The target is a pyridoxamine 5'-phosphate oxidase N-terminal domain-containing protein from Actinomycetota: MADTVGELYGAGARRLQDHFDARRLADRLTEITVSESIDDRTAAYIERATYFFLATVDATGFPDVSYKGGRPGFVKVVDEHTLRFPSYDGNGMFRSLGNINETNKVALLFIRQTSKANRIRIHGTAKVLLDPSDIADFEGAEAVIEIAVGRIFPNCPRYIHDLESGTLSEFAPGGPTPPPQPEWKNWDEFVDVLPQEQRP

The starting design is an 82-residue minibinder: NNSPRAGNLKVKLNKKKKRLSVLYGGKEWGISLSKTLPDDDTDDEVEEKTIDAVKDFLAFFGDDPEDEIIENARRSIRRDLR

This is the structural model for those sequences.
């Protein structure tokens, strides 16, 4: 439930939204894109992923980020609110698992860096599972991380580079032509909530 | 509405008004193509730019622009151009 992950926008985010005249846009984006559960298309996307980035927070509130890679299906959608993925043998530092044990707060970024760029963010809580019965379904795992999904939402793929071709995103400034506008700014759902200087 | 991007995607193009209508998730979405489609574009150029807008629409919601979905959309756009 969203209550377990707190407010999406704190006071700092709201002050910046007001400074840039973006509060109404932010609220409309949240209404349109944020979900508290994993639907079938998102589940299929997650189960086809071969990597994601895991963010954790230590006991002092300091963030850490780790790359998690595997074969398709290594992240399992257990139900509409629950993911599991393996922790494989590593360097023995156990920072991600230790942070999860201490603070339980996580974020996941699934990102595709191809010509079909997209990304999905997940905020939730996590626990480390060490019981052999929980680990048995994950070949090669020494532990399993279970995520309780609090919210899940896509973001515009602007600025995602195509790493297969080595092509930089056309939205990145400083290229041979001016960056285009993202198409979502032309949708009826957003045009009236854009910052005033960006409205037609 | 928090969920379903599960509905079949359907599109309609009004070239004269430079507008794309997208049925997605049980809702109709209106998209202006006025900044995307110069008056002198050929039908092939209009088709490709409109398909790019459909791909961007799907990517915004984190959906894959699967080949079959895109080809269905392209067929519909071709029909609307003629």
């Amino acid at each position: 439930m969203a209550d377990t992950v707190g407010e999406l926008y704190g006071a700092g985010a709201r002050r910046l939204q007001d400074h840039f005249d973006a509060r109404r846009l932010a609220d409309r984006l949240t209404e349109i894109t944020v979900s508290e559960s994993i639907d079938d298309r998102t589940a299929a996307y997650i189960e086809r992923a071969t990597y994601f980035f895991l963010a954790t927070v230590d006991a002092t509130g300091f963030p850490d980020v780790s790359y998690k890679g595997g074969r398709p299906g290594f992240v399992k959608v257990v139900d509409e609110h629950t993911l599991r993925f393996p922790s494989y043998d590593g360097n023995g530092m156990f920072r991600s698992l230790g942070n999860i044990n201490e603070t339980n707060k996580v974020a996941l970024l699934f990102i595709r860096q191809t010509s079909k760029a997209n990304r999905i963010r997940i905020h939730g809580t996590a626990k480390v599972l060490l019981d052999p019965s929980d680990i048995a379904d994950f070949e090669g795992a020494e532990a399993v991380i279970e995520i309780a999904v609090g919210r899940i939402f896509p973001n515009c793929p602007r600025y995602i580079h195509d790493l297969e071709s080595g092509t930089l995103s056309e939205f990145a400034p400083g290229g041979p032509t001016p960056p285009p506008q993202p198409e979502w700014k032309n949708w009826d759902e957003f045009v009236d909530v854009l910052p005033q200087e960006q409205r037609p | 509405n928090n969920s379903p991007r599960a509905g079949n995607l359907k599109v309609k193009l009004n070239k004269k008004k430079k507008r794309l209508s997208v049925l997605y998730g049980g809702k109709e979405w209106g998209i202006s193509l006025s900044k995307t489609l110069p008056d002198d574009d050929t039908d092939d150029e209009v088709e490709e730019k409109t398909i790019d807008a459909v791909k961007d629409f799907l990517a915004f919601f984190g959906d894959d622009p699967e080949d079959e979905i895109i080809e269905n959309a392209r067929r519909s756009i071709r029909r609307d151009l003629r």

The target's site combines a hydrophobic patch (Leu29, Ile32, Trp184, Trp187, Phe190) with acidic residues (Glu183, Asp188, Glu189) and basic ones (Arg41, Arg48, Arg112, Lys116). The binder meets it mainly through its third strand, its second helix and the following loop. All structures and outcomes here are computed, and none is measured. Each design swaps binder residues in the baseline, the best design so far.

Q: With Arg19 to Met, Ala59 to Val and Asp64 to Gln, would the binder be expected to hold the target more firmly?

A: No, far less firmly. In the baseline, Arg19 forms a salt bridge with target Asp188, Ala59 touches target Pro157, and Asp64 pairs with target Arg48 and Arg112. The variant cannot be placed reliably, so lost charge pairing is only a possible cause.

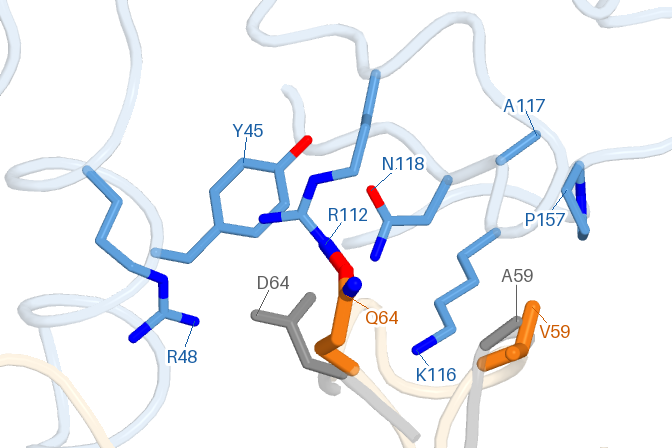
Asp64 to Gln and Ala59 to Val near target Arg48, Arg112 and Pro157, with old side chains gray, new ones orange and target residues blue. Only one of the repeated predictions is pictured each time, with dashes for its possible hydrogen bonds; the text follows the consensus of the predictions, so the two can differ.

Q: Plainly put, do Trp29 to Tyr, Asp63 to Lys and Ile69 to Phe help or harm predicted binding?

A: Neither, really, so the baseline stays. Tyr29 loses target Ile32, loop residue 63 trades its salt bridge with target Arg41 for one with Asp39, and Phe69 rests against that arginine. Two other salt bridges disappear, so gains and losses may cancel.

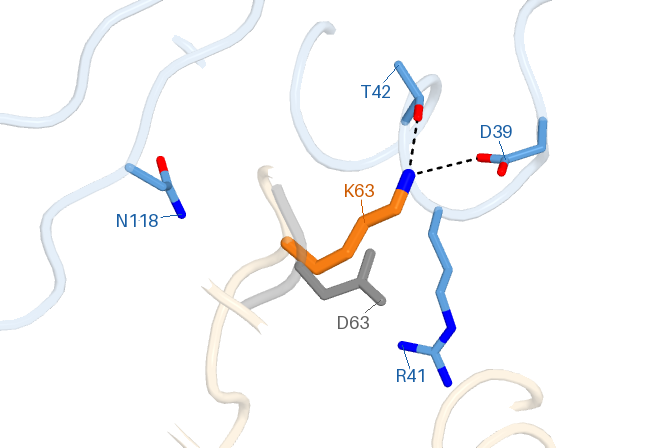
Asp63 to Lys near target Asp39, Arg41 and Thr42.

Q: Would Ala53 to Val and Ala59 to Leu help or hurt the modelled interaction?

A: Help, and both swaps enter the baseline. On the second helix, Val53 reaches target Glu183 where alanine had no steady contact, and position 59 shifts from target Pro157 to Lys116. Larger aliphatic groups probably fit against the carbon stems of these charged residues, though neither swap is tested alone.

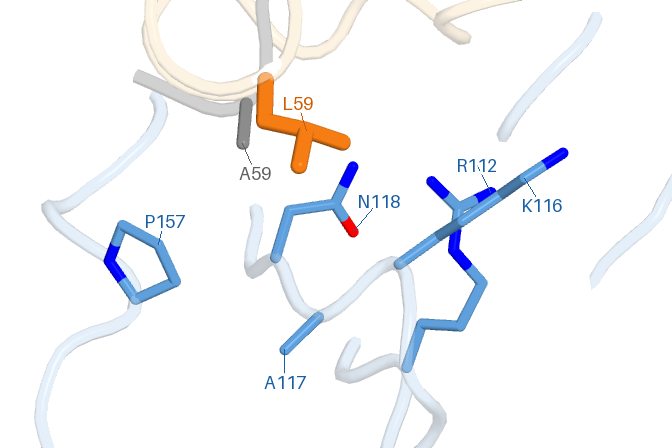
Ala59 to Leu near target Lys116 and Pro157.

Q: Do Arg19 to His, Leu59 to Trp and Asp63 to Gln make this a weaker binder in prediction?

A: Yes, much weaker. The salt bridges from position 19 to target Asp188 and from 63 to target Arg41 become hydrogen bonds. Trp59 still meets target Lys116, but binder Pro65 no longer does. Lost charges and added bulk could both matter.

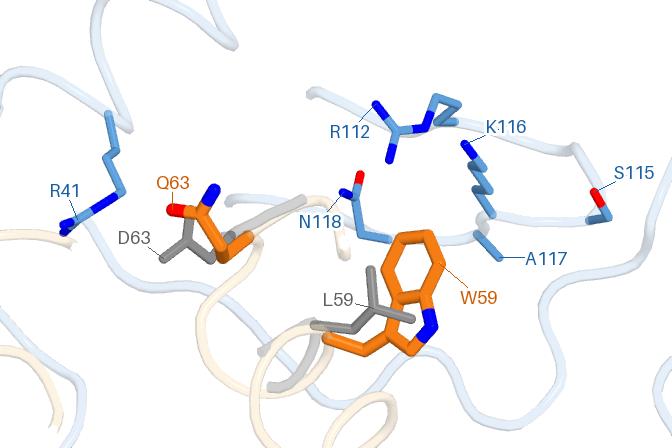
Leu59 to Trp and Asp63 to Gln near target Arg41 and Lys116.

Q: Given Trp29 to Tyr and Asp64 to Glu, would the computed hold be firmer?

A: No, about as firm as before, and neither swap is kept. Tyr29 retains target Trp187 and Glu189 but loses Ile32, while Glu64 retains target Arg48 but loses Arg112. Preserving a ring and an acid may be enough.

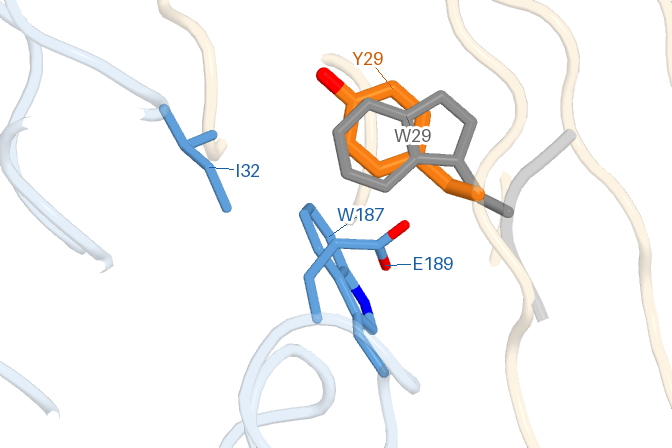
Trp29 to Tyr near target Ile32, Trp187 and Glu189.

Q: Is predicted binding helped or harmed by Gly30 to Tyr and Asp63 to Gln?

A: Harmed. On the third strand, Tyr30 keeps the backbone hydrogen bond to target Asp188 and adds packing there. Gln63 still touches target Arg41 but forms no salt bridge, which may outweigh that addition.

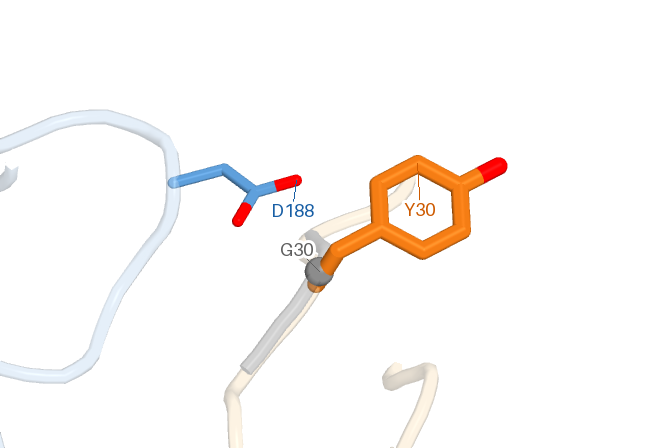
Gly30 to Tyr beside target Asp188.

Q: Would Pro4 to Ser, Trp29 to Tyr and Lys55 to Ile help or hurt the computed interaction?

A: Help, and all three are carried forward. Position 4 loses target Arg41, Tyr29 loses target Ile32, and position 55 has no steady contact either way, so direct contacts do not explain the gain. The binder may settle differently, since its Leu59 and Asp63 now reach target Asn118, and its Phe60 reaches target Cys156.

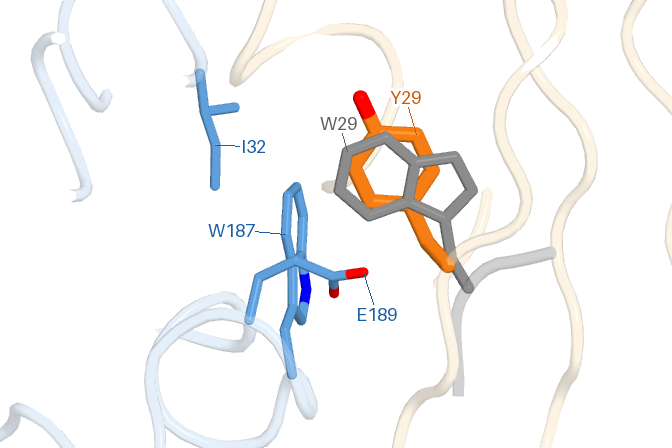
Trp29 to Tyr with target Ile32, Trp187 and Glu189.

Q: Are Glu28 to Tyr, Ser32 to His and Phe60 to Ile expected to weaken binding?

A: Yes, greatly, and no dependable bound arrangement emerges. In the baseline, Glu28 only grazes target Glu189, Ser32 bonds backbone to backbone with target Asn186, and Phe60 sits among target Trp184, Trp187 and Phe190. Losing that ring is a plausible cause, though the strand swaps may contribute.

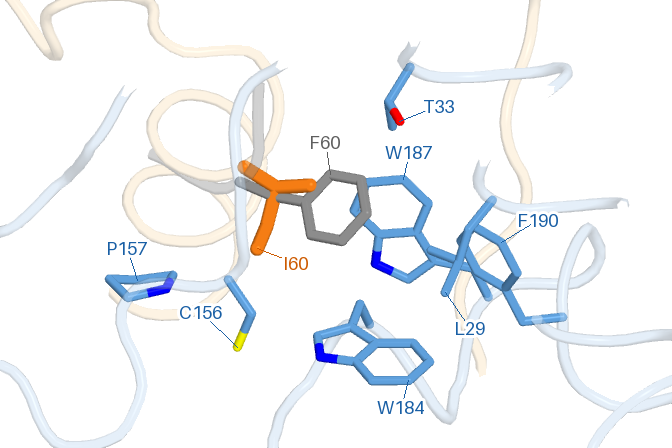
Phe60 to Ile near target Trp184, Trp187 and Phe190.

Q: With Gly62 to Trp, would the modelled binder hold on more firmly?

A: Yes, more firmly, and this becomes the baseline. The loop glycine only skimmed the surface. Tryptophan lies against target Arg41, Tyr45, Ile120 and Pro154 and hydrogen-bonds to Thr42, suggesting that its broad ring fills a vacant hollow. Binder Ser3 and Ser4 also gain contacts with target Arg41 and Asp40, respectively.

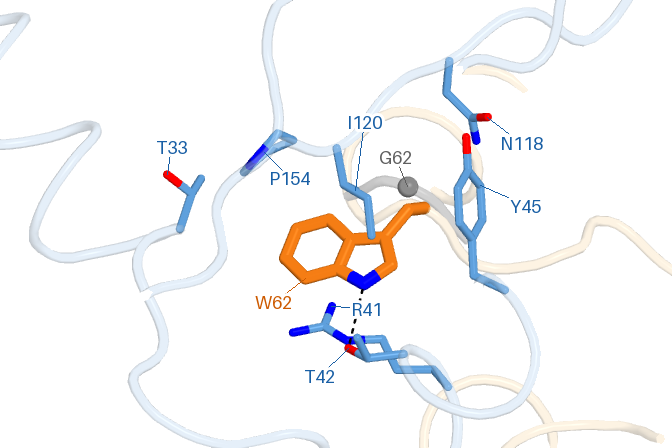
Gly62 to Trp among target Arg41, Thr42, Tyr45, Ile120 and Pro154.

Q: Put simply, do Arg5 to Lys, Arg19 to Gly and Phe60 to Ala help or harm predicted binding?

A: They harm it severely, leaving the binder's placement uncertain. Position 5, previously beside target Arg41, stays positive. However, glycine cannot replace Arg19's salt bridge to target Asp188, and alanine probably leaves a gap where Phe60 met the target's aromatic rings.

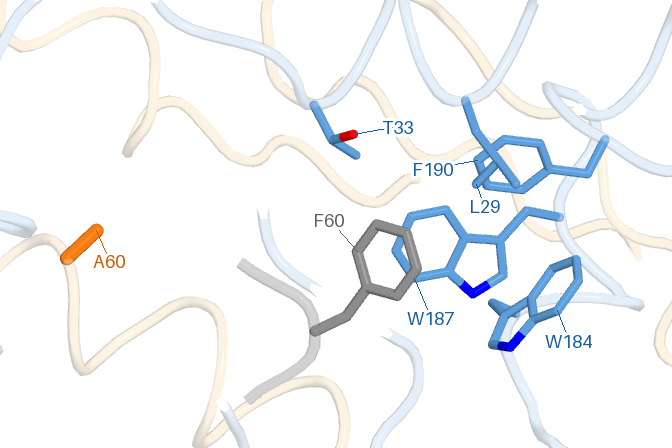
Phe60 to Ala, laid onto the earlier design's pose, near target Trp184, Trp187 and Phe190.

Q: Would Phe60 to Trp and Phe61 to Tyr help or hurt the modelled interaction?

A: Hurt, badly. Trp60 keeps its predecessor's partners and adds target Leu29. Tyr61 keeps target Trp187 but exchanges packing against Ile32 for Arg41, and binder Ser3 and Ser4 lose their contacts. The patch may tolerate extra bulk or polarity poorly.

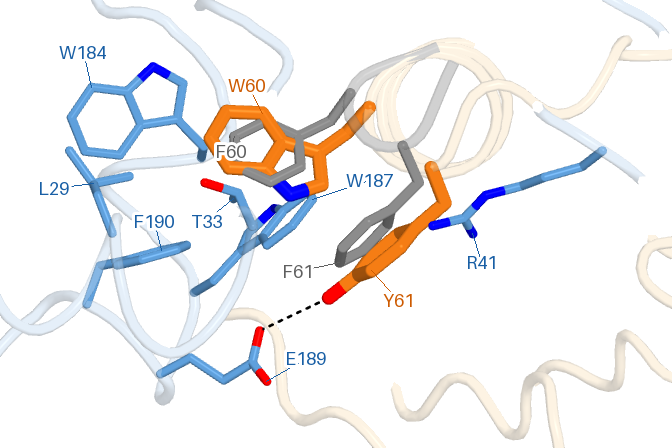
Phe60 to Trp and Phe61 to Tyr near target Leu29, Arg41 and Trp187.

Q: Do Ser4 to Arg, Ile55 to Arg and Phe61 to Met give weaker predicted binding?

A: Yes, far weaker. Arg4 loses serine's hydrogen bonds to target Asp40, while position 55 still has no steady partner. Met61 keeps target Ile32 and Trp187 but drops a backbone hydrogen bond to Arg41. These missing bonds may account for the decline.

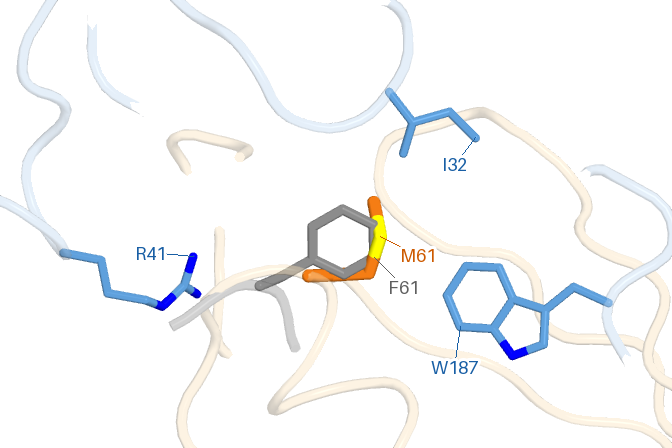
Phe61 to Met near target Ile32, Arg41 and Trp187.

Q: Given Leu37 to Ile, Phe61 to Met and Trp62 to Gly, would the expected hold be firmer?

A: No, less firm. Position 37 makes no steady contact either way, and Met61 again loses the bond to target Arg41. Gly62 gives up tryptophan's packing and its bond to target Thr42, a likely cost given the earlier single swap.

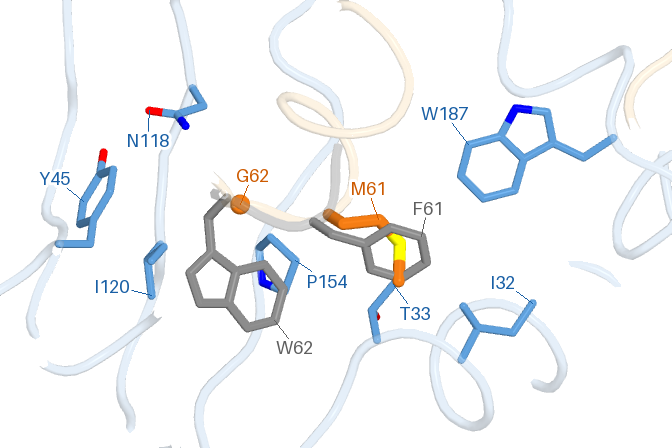
Trp62 to Gly and Phe61 to Met near target Ile32, Tyr45, Ile120 and Trp187.

Q: Does Asp64 to Glu help or harm computed binding?

A: Neither, really, and aspartate stays. Both acids form salt bridges with target Arg48 and Arg112, so this loop position appears to accept either length.

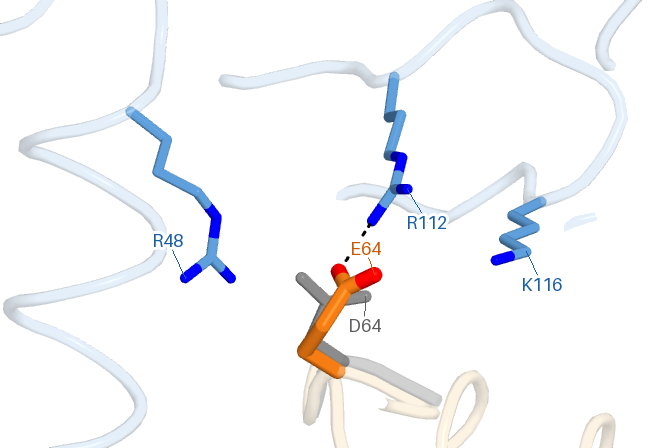
Asp64 to Glu near target Arg48 and Arg112.

Q: Would Arg5 to Glu, Val53 to Lys and Leu59 to Arg help or hurt the predicted interaction?

A: Hurt, by a wide margin. Lys53 gains a salt bridge with target Glu183, but Glu5 leaves target Arg41 and Arg59 trades a backbone bond to target Asn118 for a bond to Ser115. Binder Ser3 and Ser4 also disengage. Arg59's positive charge may be unwelcome beside target Lys116.

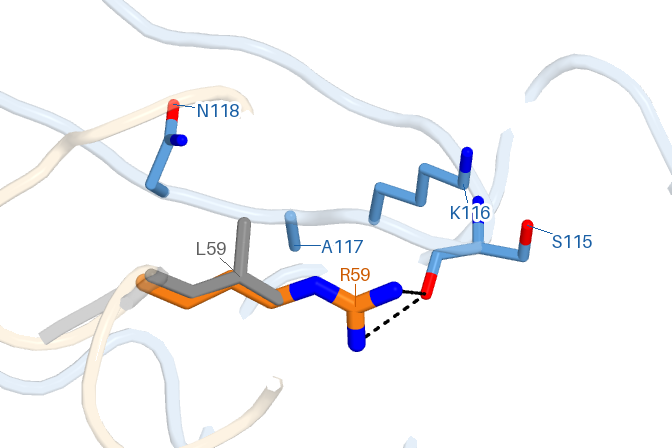
Leu59 to Arg near target Ser115, Lys116 and Asn118.

Q: Are Arg5 to Tyr and Asp56 to Asn predicted to make a weaker binder?

A: Yes, a much weaker one. Both remove like-charge pairings, with target Arg41 and Glu183 respectively, and Asn56 hydrogen-bonds to that glutamate. Yet Tyr5 finds no steady partner, and binder Ser3 and Ser4 lose theirs. Loosening the binder's N-terminus may cost more than the relieved repulsion returns.

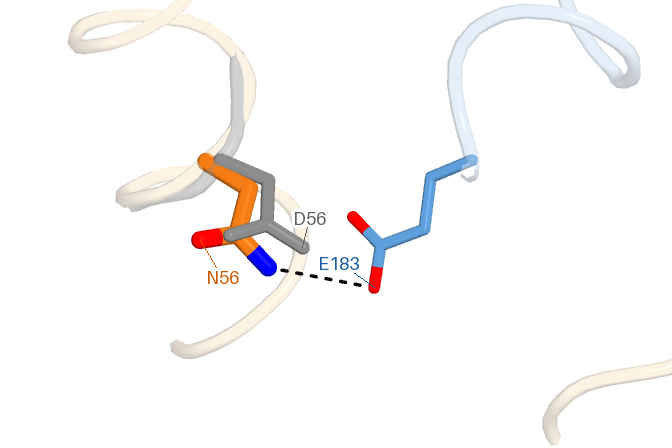
Asp56 to Asn beside target Glu183.

The best design carries Pro4 to Ser, Trp29 to Tyr, Ala53 to Val, Lys55 to Ile, Ala59 to Leu and Gly62 to Trp, and is predicted to bind far better than the start: NNSSRAGNLKVKLNKKKKRLSVLYGGKEYGISLSKTLPDDDTDDEVEEKTIDVVIDFLLFFWDDPEDEIIENARRSIRRDLR

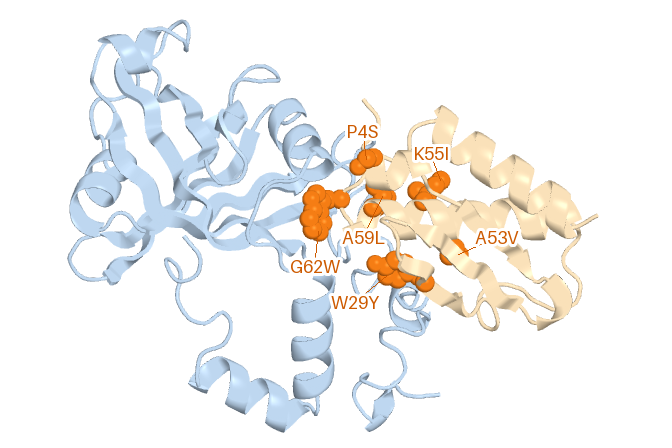
The final complex, with the target pale blue, the binder pale orange and side chains that differ from the start as orange spheres.

The predictions favor a binder with phenylalanines at 60 and 61 against the target's hydrophobic patch and tryptophan at 62, the only gain traced to a single swap. They also favor aliphatic side chains at 53 and 59, arginine at 19 facing target Asp188, and either acid at 64 facing target Arg48 and Arg112. Tyrosine or tryptophan serves at 29, alongside backbone bonds from 30 and 32, while serine at 4 bonds to target Asp40.

Designs fare worse in prediction when they shrink or enlarge the phenylalanines, remove the charge at 19, 63 or 64, put tryptophan or arginine at 59, or detach the N-terminus. Those warnings all come from combined swaps, so the share of each remains uncertain.